User: The target is the cyanophage baseplate Pam3 plug gp18 domain-containing protein from Formicincola oecophyllae, possibly just one domain of it.

Target sequence: MITIYFEPSQYTAPPFQFSCALAEDNMTVSITWNAAAGRWYFRLQDGSFETLLYRPLIASPVDYDFNLVAGLSASSIVFREATQMFEITP

Starting nanobody, numbered sequentially along the chain: QVQLQESGGGLVQAGGSLRLSCAASGTSEYYLLMGWYRQAPGKEREFVATITLRGRTNYADSVKGRFTISRDNAKNTVYLQMNSLKPEDTAVYYCAVQTSSPWARLYWGQGTQVTVSS

Computed backbone of the complex, before any changes:
Amino acid sequence: MITIYFEPSQYTAPPFQFSCALAEDNMTVSITWNAAAGRWYFRLQDGSFETLLYRPLIASPVDYDFNLVAGLSASSIVFREATQMFEITP
Amino acid sequence: QVQLQESGGGLVQAGGSLRLSCAASGTSEYYLLMGWYRQAPGKEREFVATITLRGRTNYADSVKGRFTISRDNAKNTVYLQMNSLKPEDTAVYYCAVQTSSPWARLYWGQGTQVTVSS
């Protein structure tokens, strides 16, 4: 399990980004503020920079894993609100 | 570029204690997250503990109640106080940091060996 810290209170550019190795490919995650929806969004891009997923950043509570890439990858990515960390399990 | 220097590893008897230190240096960045991972021979590198700039801590279940992470922001140094050490805590311990860069990544230290004898 790899952790990446993100403070969701930051609203300024550039977008928060990191790469991670998932079972299917080396991916790029971007977290951006969606002004129309008034919330942070999660974007997943594959090794060819094609967008595979674009969805609201949904945080998980301490006792439940909301896998942001469920149905798309055998790996998991969870954003933990209590610690403000992405938990990446390849 | 971030430079990390671990210290404090060594040989200790089961039930003993060690304190690891890691000093971070580099150009003009905040260290948003500092922490420790470990790798035993023939095993994957595993999470041990992290501490944010504001002092929020997170621990692996296997070390909760035995290990305490702390940091000194004036020195950009993270510490791991390891108590009630067990032979299964034997590993190379790696310091890890995440800076304030919008391209987030972990920077790694060289590692310090911890050996717990029975």
């Amino acid at each position: 399990m790899i952790t990446i810290y993100f403070e969701p209170s930051q609203y300024t550019a550039p977008p928060f980004q990191f790469s991670c190795a998932l079972a299917e490919d080396n991916m790029t995650v971007s977290i951006t503020w969606n002004a129309a929806a008034g919330r942070w969004y999660f974007r997943l891009q594959d090794g060819s920079f094609e967008t595979l997923l674009y969805r609201p950043l949904i945080a998980s509570p301490v006792d439940y894993d909301f896998n942001l890439v469920a149905g798309l990858s055998a790996s998991s990515i969870v954003f933990r609100e209590a610690t403000q960390m992405f938990e990446i399990t390849p | 570029q971030v430079q990390l220097q671990e210290s404090g590893g060594g040989l200790v008897q089961a039930g003993g204690s060690l304190r690891l230190s890691c000093a971070a240096s580099g150009t003009s960045e905040y260290y948003l997250l500092m922490g420790w991972y470990r790798q035993a021979p023939g095993k994957e590198r595993e999470f041990v503990a992290t501490i944010t700039l504001r002092g929020r801590t997170n621990y692996a279940d296997s070390v909760k109640g035995r290990f305490t992470i702390s940091r000194d922001n004036a020195k950009n140094t993270v510490y791991l106080q390891m108590n009630s050490l067990k032979p299964e805590d034997t590993a190379v311990y790696y310091c890890a940091v995440q800076t304030s860069s919008p391209w987030a990544r972990l920077y790694w230290g060289q590692g310090t060996q911890v050996t717990v004898s029975s």

Advisor: Every structure and effect described here is a computed prediction rather than a measurement.

User: What does p.Arg105Ile do in the binder's CDR3?

Advisor: The modelled interaction gets much weaker, so the starting design remains the reference. Arg105 only grazes target Ile4, yet with isoleucine the binder cannot be placed reliably. That marginal contact does not explain so large a loss.

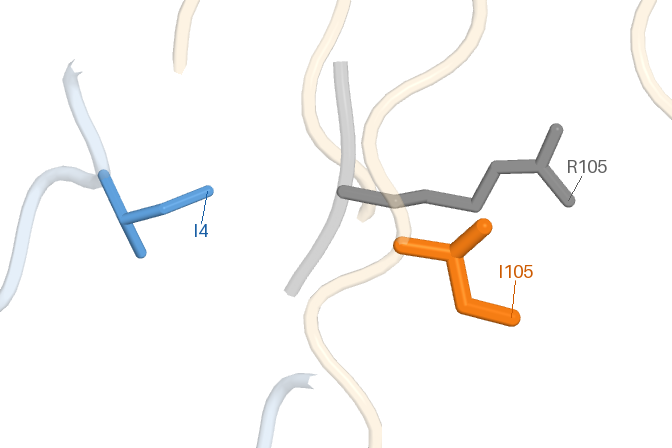
Binder edit p.Arg105Ile beside target Ile4, with the old side chain gray, the new one orange and the target residue blue. These views use one predicted model apiece and draw its polar contacts as dashes; the text goes by what most predictions agree on, which may be fewer bonds.

User: What about p.Leu32Met in CDR1?

Advisor: It is predicted to be damaging. Leu32 rests against Tyr5 on a target strand, while the methionine candidate has no dependable placement. A branched, less flexible side chain may suit that ring better.

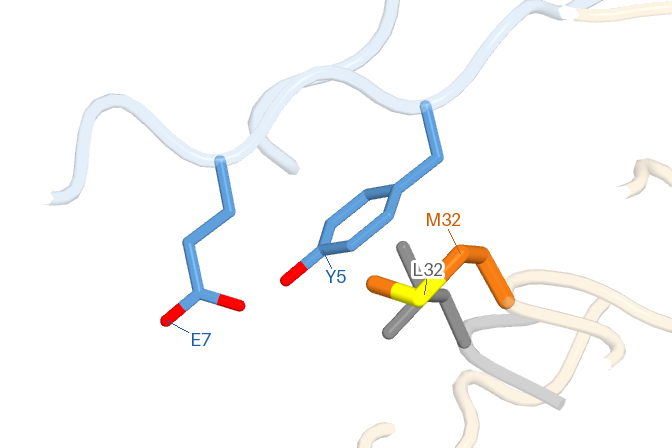
Binder edit p.Leu32Met with target Tyr5 and Glu7.

User: How does p.Arg54Lys + p.Gln98Tyr + p.Ala104Gln fare?

Advisor: The modelled interaction becomes far weaker. In the reference, binder Arg54 forms a salt bridge with target Glu7. Binder Gln98 lies against target Ile4 and Tyr5 and hydrogen-bonds to the Tyr5 backbone, while binder Ala104 touches target Phe16 and pairs backbones with Gln17. The candidate's arrangement is uncertain, and no single edit can be blamed.

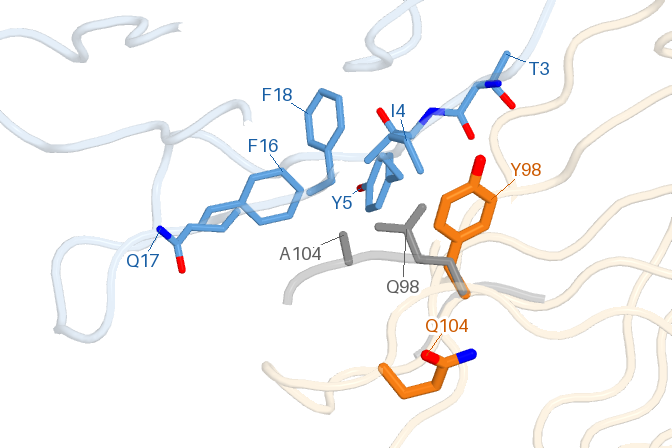
Edits p.Gln98Tyr + p.Ala104Gln laid onto the reference pose, with target Thr3 to Tyr5 and Phe16 to Phe18.

User: And p.Asn58Leu in CDR2?

Advisor: The modelled interaction gets stronger, and this candidate becomes the reference. Asn58 sits against target Thr83, whereas leucine meets target Met85, plausibly a better match between nonpolar side chains. Binder Leu33 also gains contact with target Thr3, and binder Leu106 with target Ile2 and Ile4, although binder Trp103 leaves target Phe18.

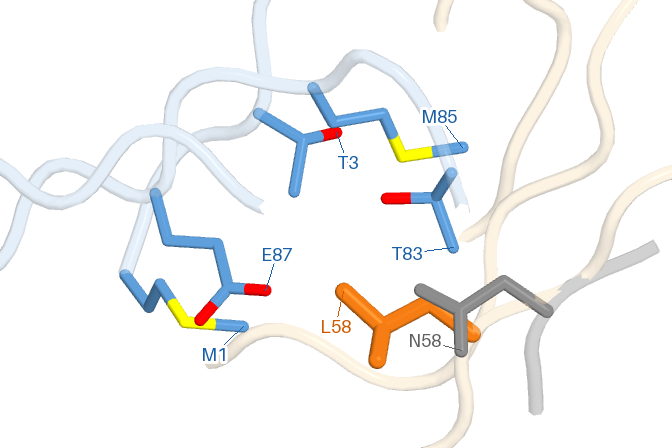
Binder edit p.Asn58Leu among target Met1, Thr3, Thr83, Met85 and Glu87.

User: What happens with p.Leu32Ile + p.Ala104Ser + p.Leu106Met?

Advisor: Together they are predicted to be severely damaging. The original residues make nonpolar contacts with target Tyr5, Phe16 and the Ile2 and Ile4 pair, respectively. No trustworthy complex emerges for the candidate, so the share of each edit is unknown.

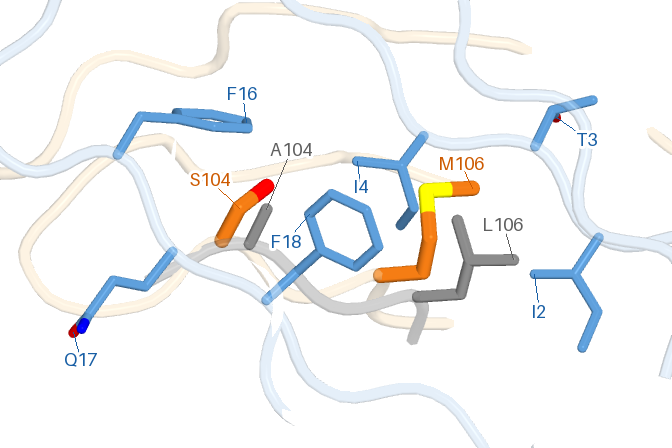
Edits p.Ala104Ser + p.Leu106Met with target Ile2 to Ile4 and Phe16 to Phe18.

User: What does p.Leu106Met do alone?

Advisor: It makes the modelled interaction weaker. Leucine covers target Ile2 and Ile4, but methionine only brushes Ile4, and the binder shifts. Some contacts appear elsewhere, yet binder Tyr37 loses target Ile2 and its hydrogen bond to the Thr3 backbone. Leucine's shape may help seat the binder along this strand.

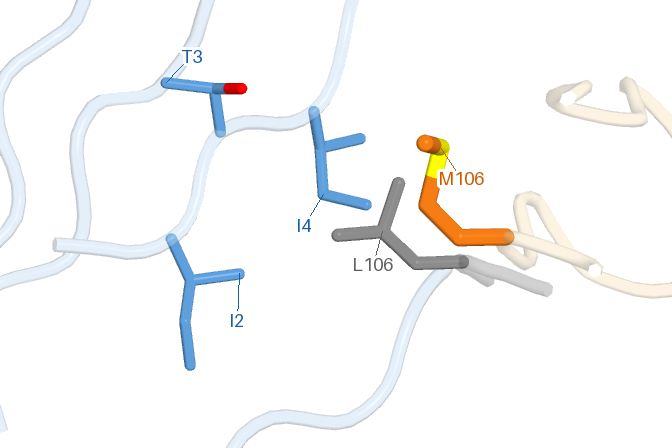
Binder edit p.Leu106Met beside target Ile2, Thr3 and Ile4.

User: How about p.Leu32Ile + p.Thr52Ser + p.Leu58Tyr?

Advisor: This combination is predicted to be damaging. Binder Ile32 and Ser52 keep their predecessors' contact with target Tyr5. Tyr58 trades target Met85 for Ala82 and Thr83, hydrogen-bonding to the Ala82 backbone. The binder shifts, however, and its Tyr37 again loses target Ile2 and the Thr3 backbone bond, which may outweigh the gains.

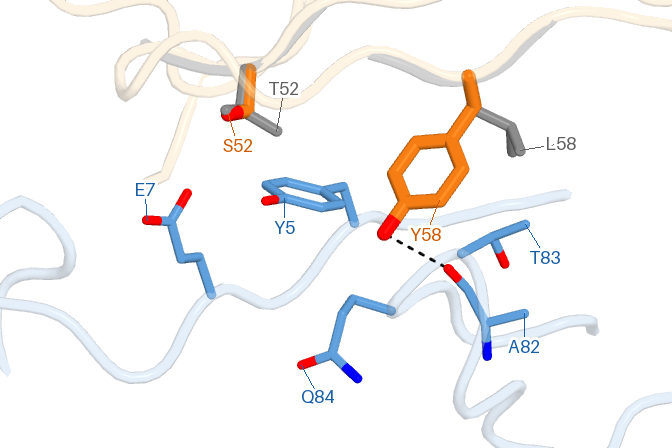
Edits p.Thr52Ser + p.Leu58Tyr, with the old binder laid onto the new pose, near target Tyr5, Glu7 and Ala82 to Gln84.

User: What is the effect of p.Arg105Leu?

Advisor: A much weaker modelled interaction results. Arginine's faint touch on target Ile4 gives way to no consistent contact. Since isoleucine also fares badly, arginine's charge or its influence on the loop may matter, but the contacts do not settle this.

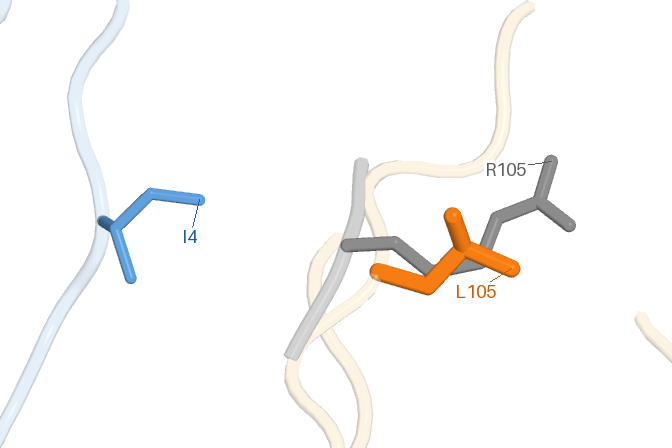
Binder edit p.Arg105Leu next to target Ile4.

User: And p.Gln98Met in CDR3?

Advisor: That is predicted to be highly damaging. Glutamine fits against target Ile4 and Tyr5 while its amide bonds to the Tyr5 backbone. Methionine is similar in size but lacks the amide, and the binder's position becomes unclear. This suggests that the hydrogen bond matters.

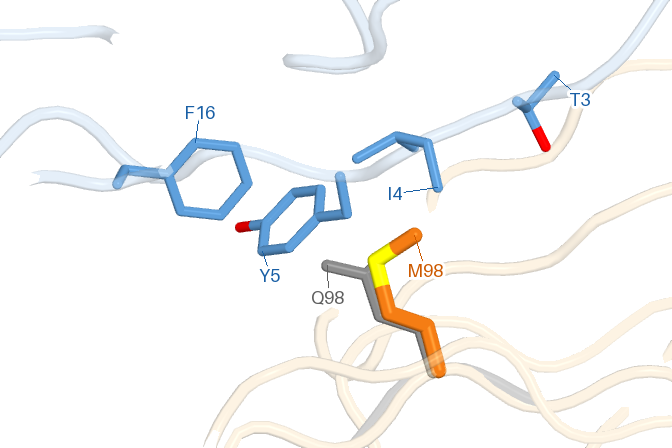
Edit p.Gln98Met laid onto the reference pose, with target Thr3, Ile4, Tyr5 and Phe16.

User: What does p.Leu58Phe give?

Advisor: The modelled interaction gets far weaker. Leu58 leans on target Met85, whereas the phenylalanine candidate finds no convincing fit. Both residues are hydrophobic, so the ring's bulk or flat shape is a likelier cause than polarity.

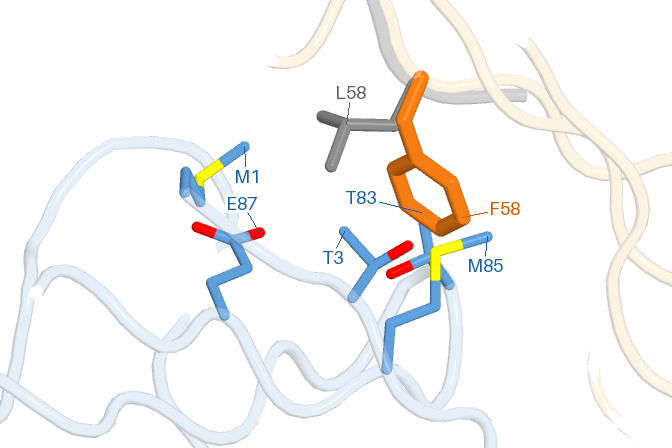
Edit p.Leu58Phe laid onto the reference pose, with target Met1, Thr3, Thr83, Met85 and Glu87.

User: How does p.Leu32Ser compare?

Advisor: Serine is predicted to be damaging. It scarcely reaches target Tyr5, probably being too small to replace leucine's nonpolar surface. Binder Trp103 also loses target Thr28, and binder Leu106 loses target Ile2.

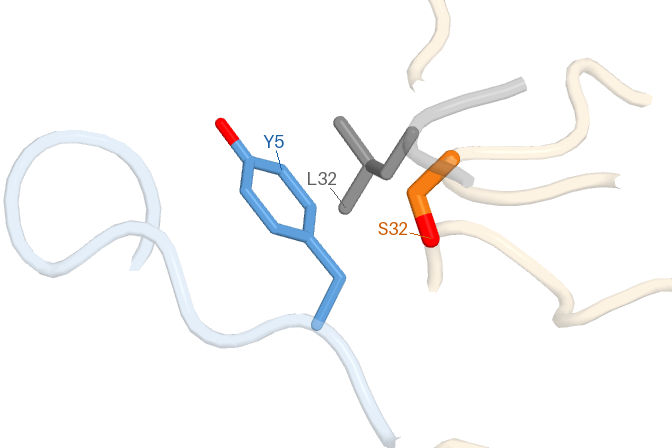
Binder edit p.Leu32Ser beside target Tyr5.

User: And p.Leu32Tyr at the same position?

Advisor: Here the modelled interaction is much weaker. Leucine's contact with target Tyr5 gives way to an unresolved binding arrangement. Taken with methionine and serine, this suggests a site sensitive to both size and shape.

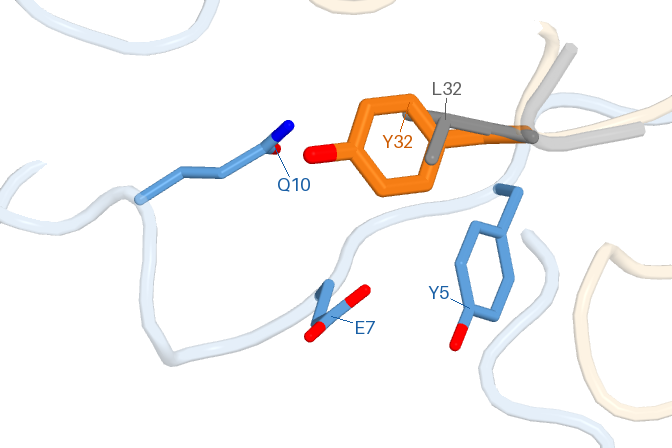
Binder edit p.Leu32Tyr with target Tyr5, Glu7 and Gln10.

User: What comes of p.Arg54Gly in CDR2?

Advisor: It is predicted to be advantageous and joins p.Asn58Leu in the reference. The salt bridge to target Glu7 disappears and glycine makes no lasting contact, but binder Thr50 now meets target Met85. Glycine's backbone freedom may let CDR2 settle better. An exposed salt bridge can also be worth little, because water competes for both charges.

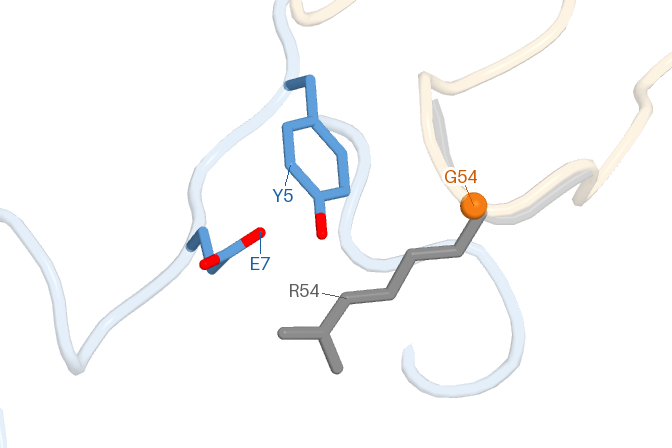
Binder edit p.Arg54Gly near target Tyr5 and Glu7.

User: What about p.Trp103Tyr in CDR3?

Advisor: The edit is predicted to be tolerated, with essentially no change, so the reference keeps tryptophan. Both rings lie against target Gln17. Tyrosine adds target Pro14 while binder Pro102 loses it, which may amount to an even exchange.

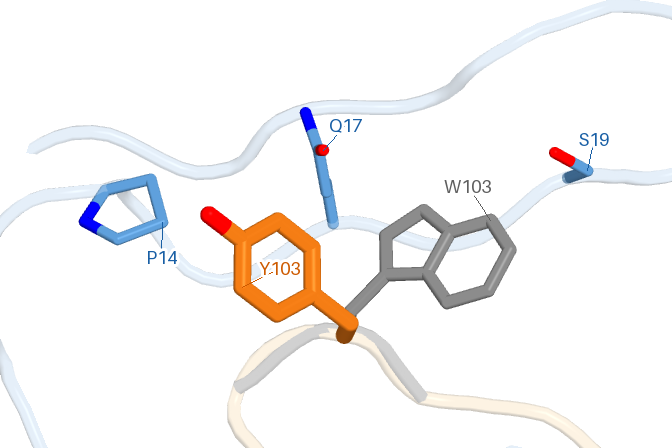
Binder edit p.Trp103Tyr with target Pro14, Gln17 and Ser19.

User: How does p.Leu106Ala turn out?

Advisor: The modelled interaction becomes far weaker. Leucine spans target Ile2 and Ile4, and with alanine the binder has no reliable position. A lone methyl group is probably too short to cover this hydrophobic patch.

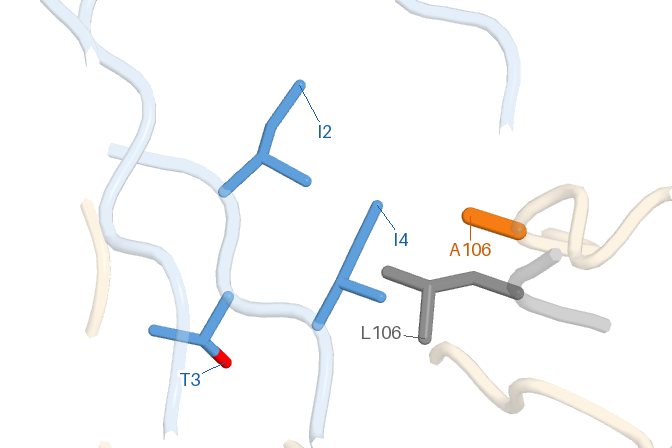
Binder edit p.Leu106Ala beside target Ile2, Thr3 and Ile4.

User: And p.Arg56Ile in CDR2?

Advisor: This gives a stronger modelled interaction and is carried into the reference. Both side chains touch target Thr83, so the contacts alone do not explain the gain. Isoleucine may make that contact at less cost than a long, flexible, charged arginine.

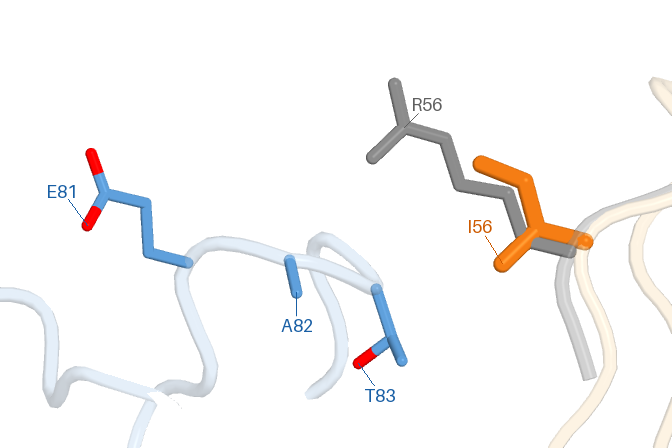
Binder edit p.Arg56Ile with target Glu81, Ala82 and Thr83.

User: What does p.Tyr30Ile + p.Ser100Arg + p.Trp103Tyr do?

Advisor: The set is predicted to be advantageous, and all three edits enter the reference. Unlike serine, Arg100 reaches target Glu7, lying against it and forming a salt bridge. Binder position 30 has no regular partner before or after, position 103 keeps target Pro14 and Gln17, and binder Pro102 gains target Tyr11. The new charge pair is a plausible contributor, especially as p.Trp103Tyr alone is neutral in an earlier reference, but no candidate isolates it.

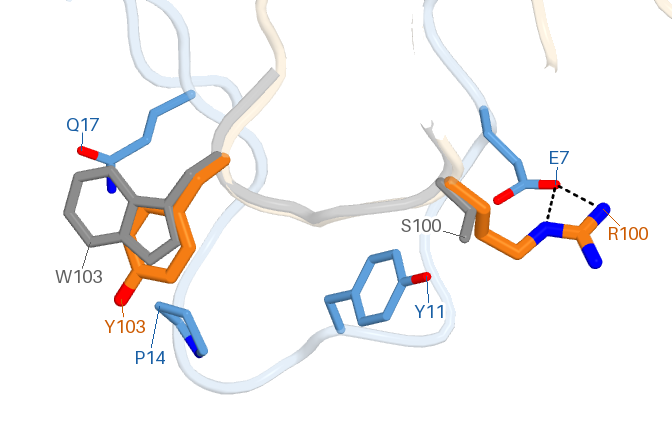
Edits p.Ser100Arg + p.Trp103Tyr with target Glu7, Tyr11, Pro14 and Gln17.

User: What follows from p.Leu106Val?

Advisor: The modelled interaction gets weaker. Valine loses leucine's contact with target Ile2 and only skims Ile4. It is branched and nonpolar too, but one carbon shorter, so reach appears to matter.

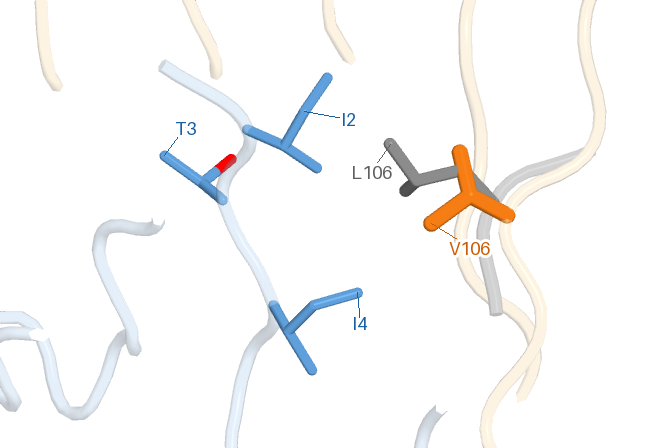
Binder edit p.Leu106Val beside target Ile2, Thr3 and Ile4.

User: How about p.Leu33Val + p.Pro102Ala + p.Leu106Arg?

Advisor: This candidate is predicted to be very damaging. In the reference, binder Leu33 nestles among target Thr3, Ile4, Tyr5 and Met85. Binder Pro102 meets target Tyr11 and Pro14 and shares a backbone hydrogen bond with Gln17, while binder Leu106 covers target Ile2 and Ile4. The edited complex is too uncertain to read. Smaller side chains and a charge on a hydrophobic patch could each contribute.

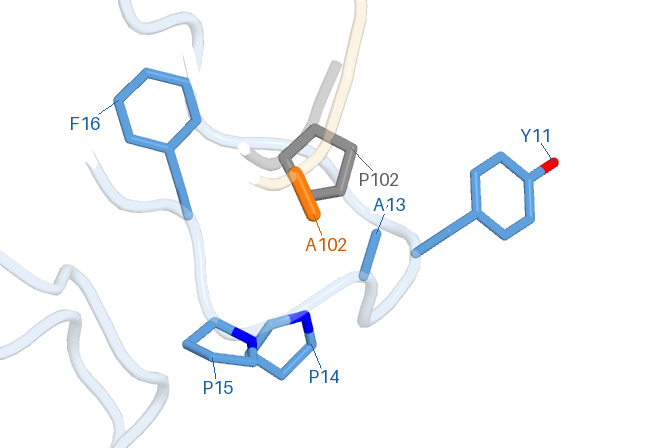
Binder edit p.Pro102Ala with target Tyr11 and Ala13 to Phe16.

User: Which design comes out best overall?

Advisor: It is the reference carrying p.Tyr30Ile + p.Arg54Gly + p.Arg56Ile + p.Asn58Leu + p.Ser100Arg + p.Trp103Tyr. Its modelled interaction is far stronger than the starting design's, and its interface is predicted with confidence.

Final sequence: QVQLQESGGGLVQAGGSLRLSCAASGTSEIYLLMGWYRQAPGKEREFVATITLGGITLYADSVKGRFTISRDNAKNTVYLQMNSLKPEDTAVYYCAVQTRSPYARLYWGQGTQVTVSS

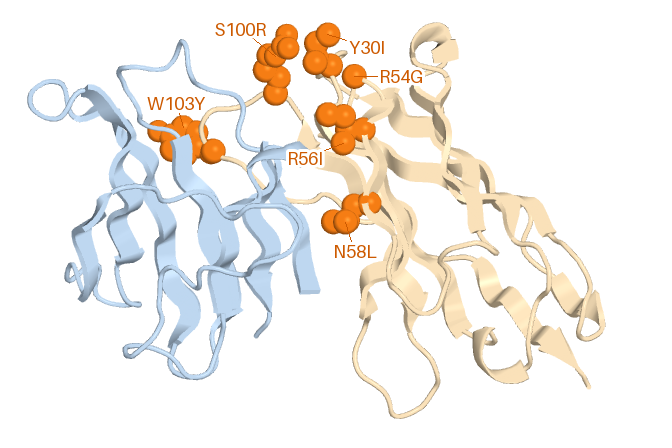
The whole final complex, with the target pale blue, the binder pale orange and side chains that differ from the start as orange spheres.

User: What does this target want from a binder?

Advisor: The predictions favor closely fitted nonpolar cover along the target strand from Met1 to Tyr5, supported by hydrogen bonds to its backbone. On the binder, that means leucine at 32 and 106 and glutamine at 98. Binder Leu33, Tyr37, Phe47, Thr52 and Trp108 also line this strand, though none is tested alone.

In CDR3, Pro102 and Ala104 pair backbones with target Gln17, and either tryptophan or tyrosine serves at 103. Arginine is favored at 105 despite little direct contact. Binder Arg100, opposite target Glu7, is supported only as part of a combination.

In CDR2, the predictions favor glycine at 54, isoleucine at 56 against target Thr83, and leucine at 58, although its contact with target Met85 is not evident in the final complex.

They argue against shortening binder Leu32 or Leu106, swapping either for methionine, placing tyrosine at 32 or phenylalanine at 58, removing the amide at 98, or making position 105 hydrophobic.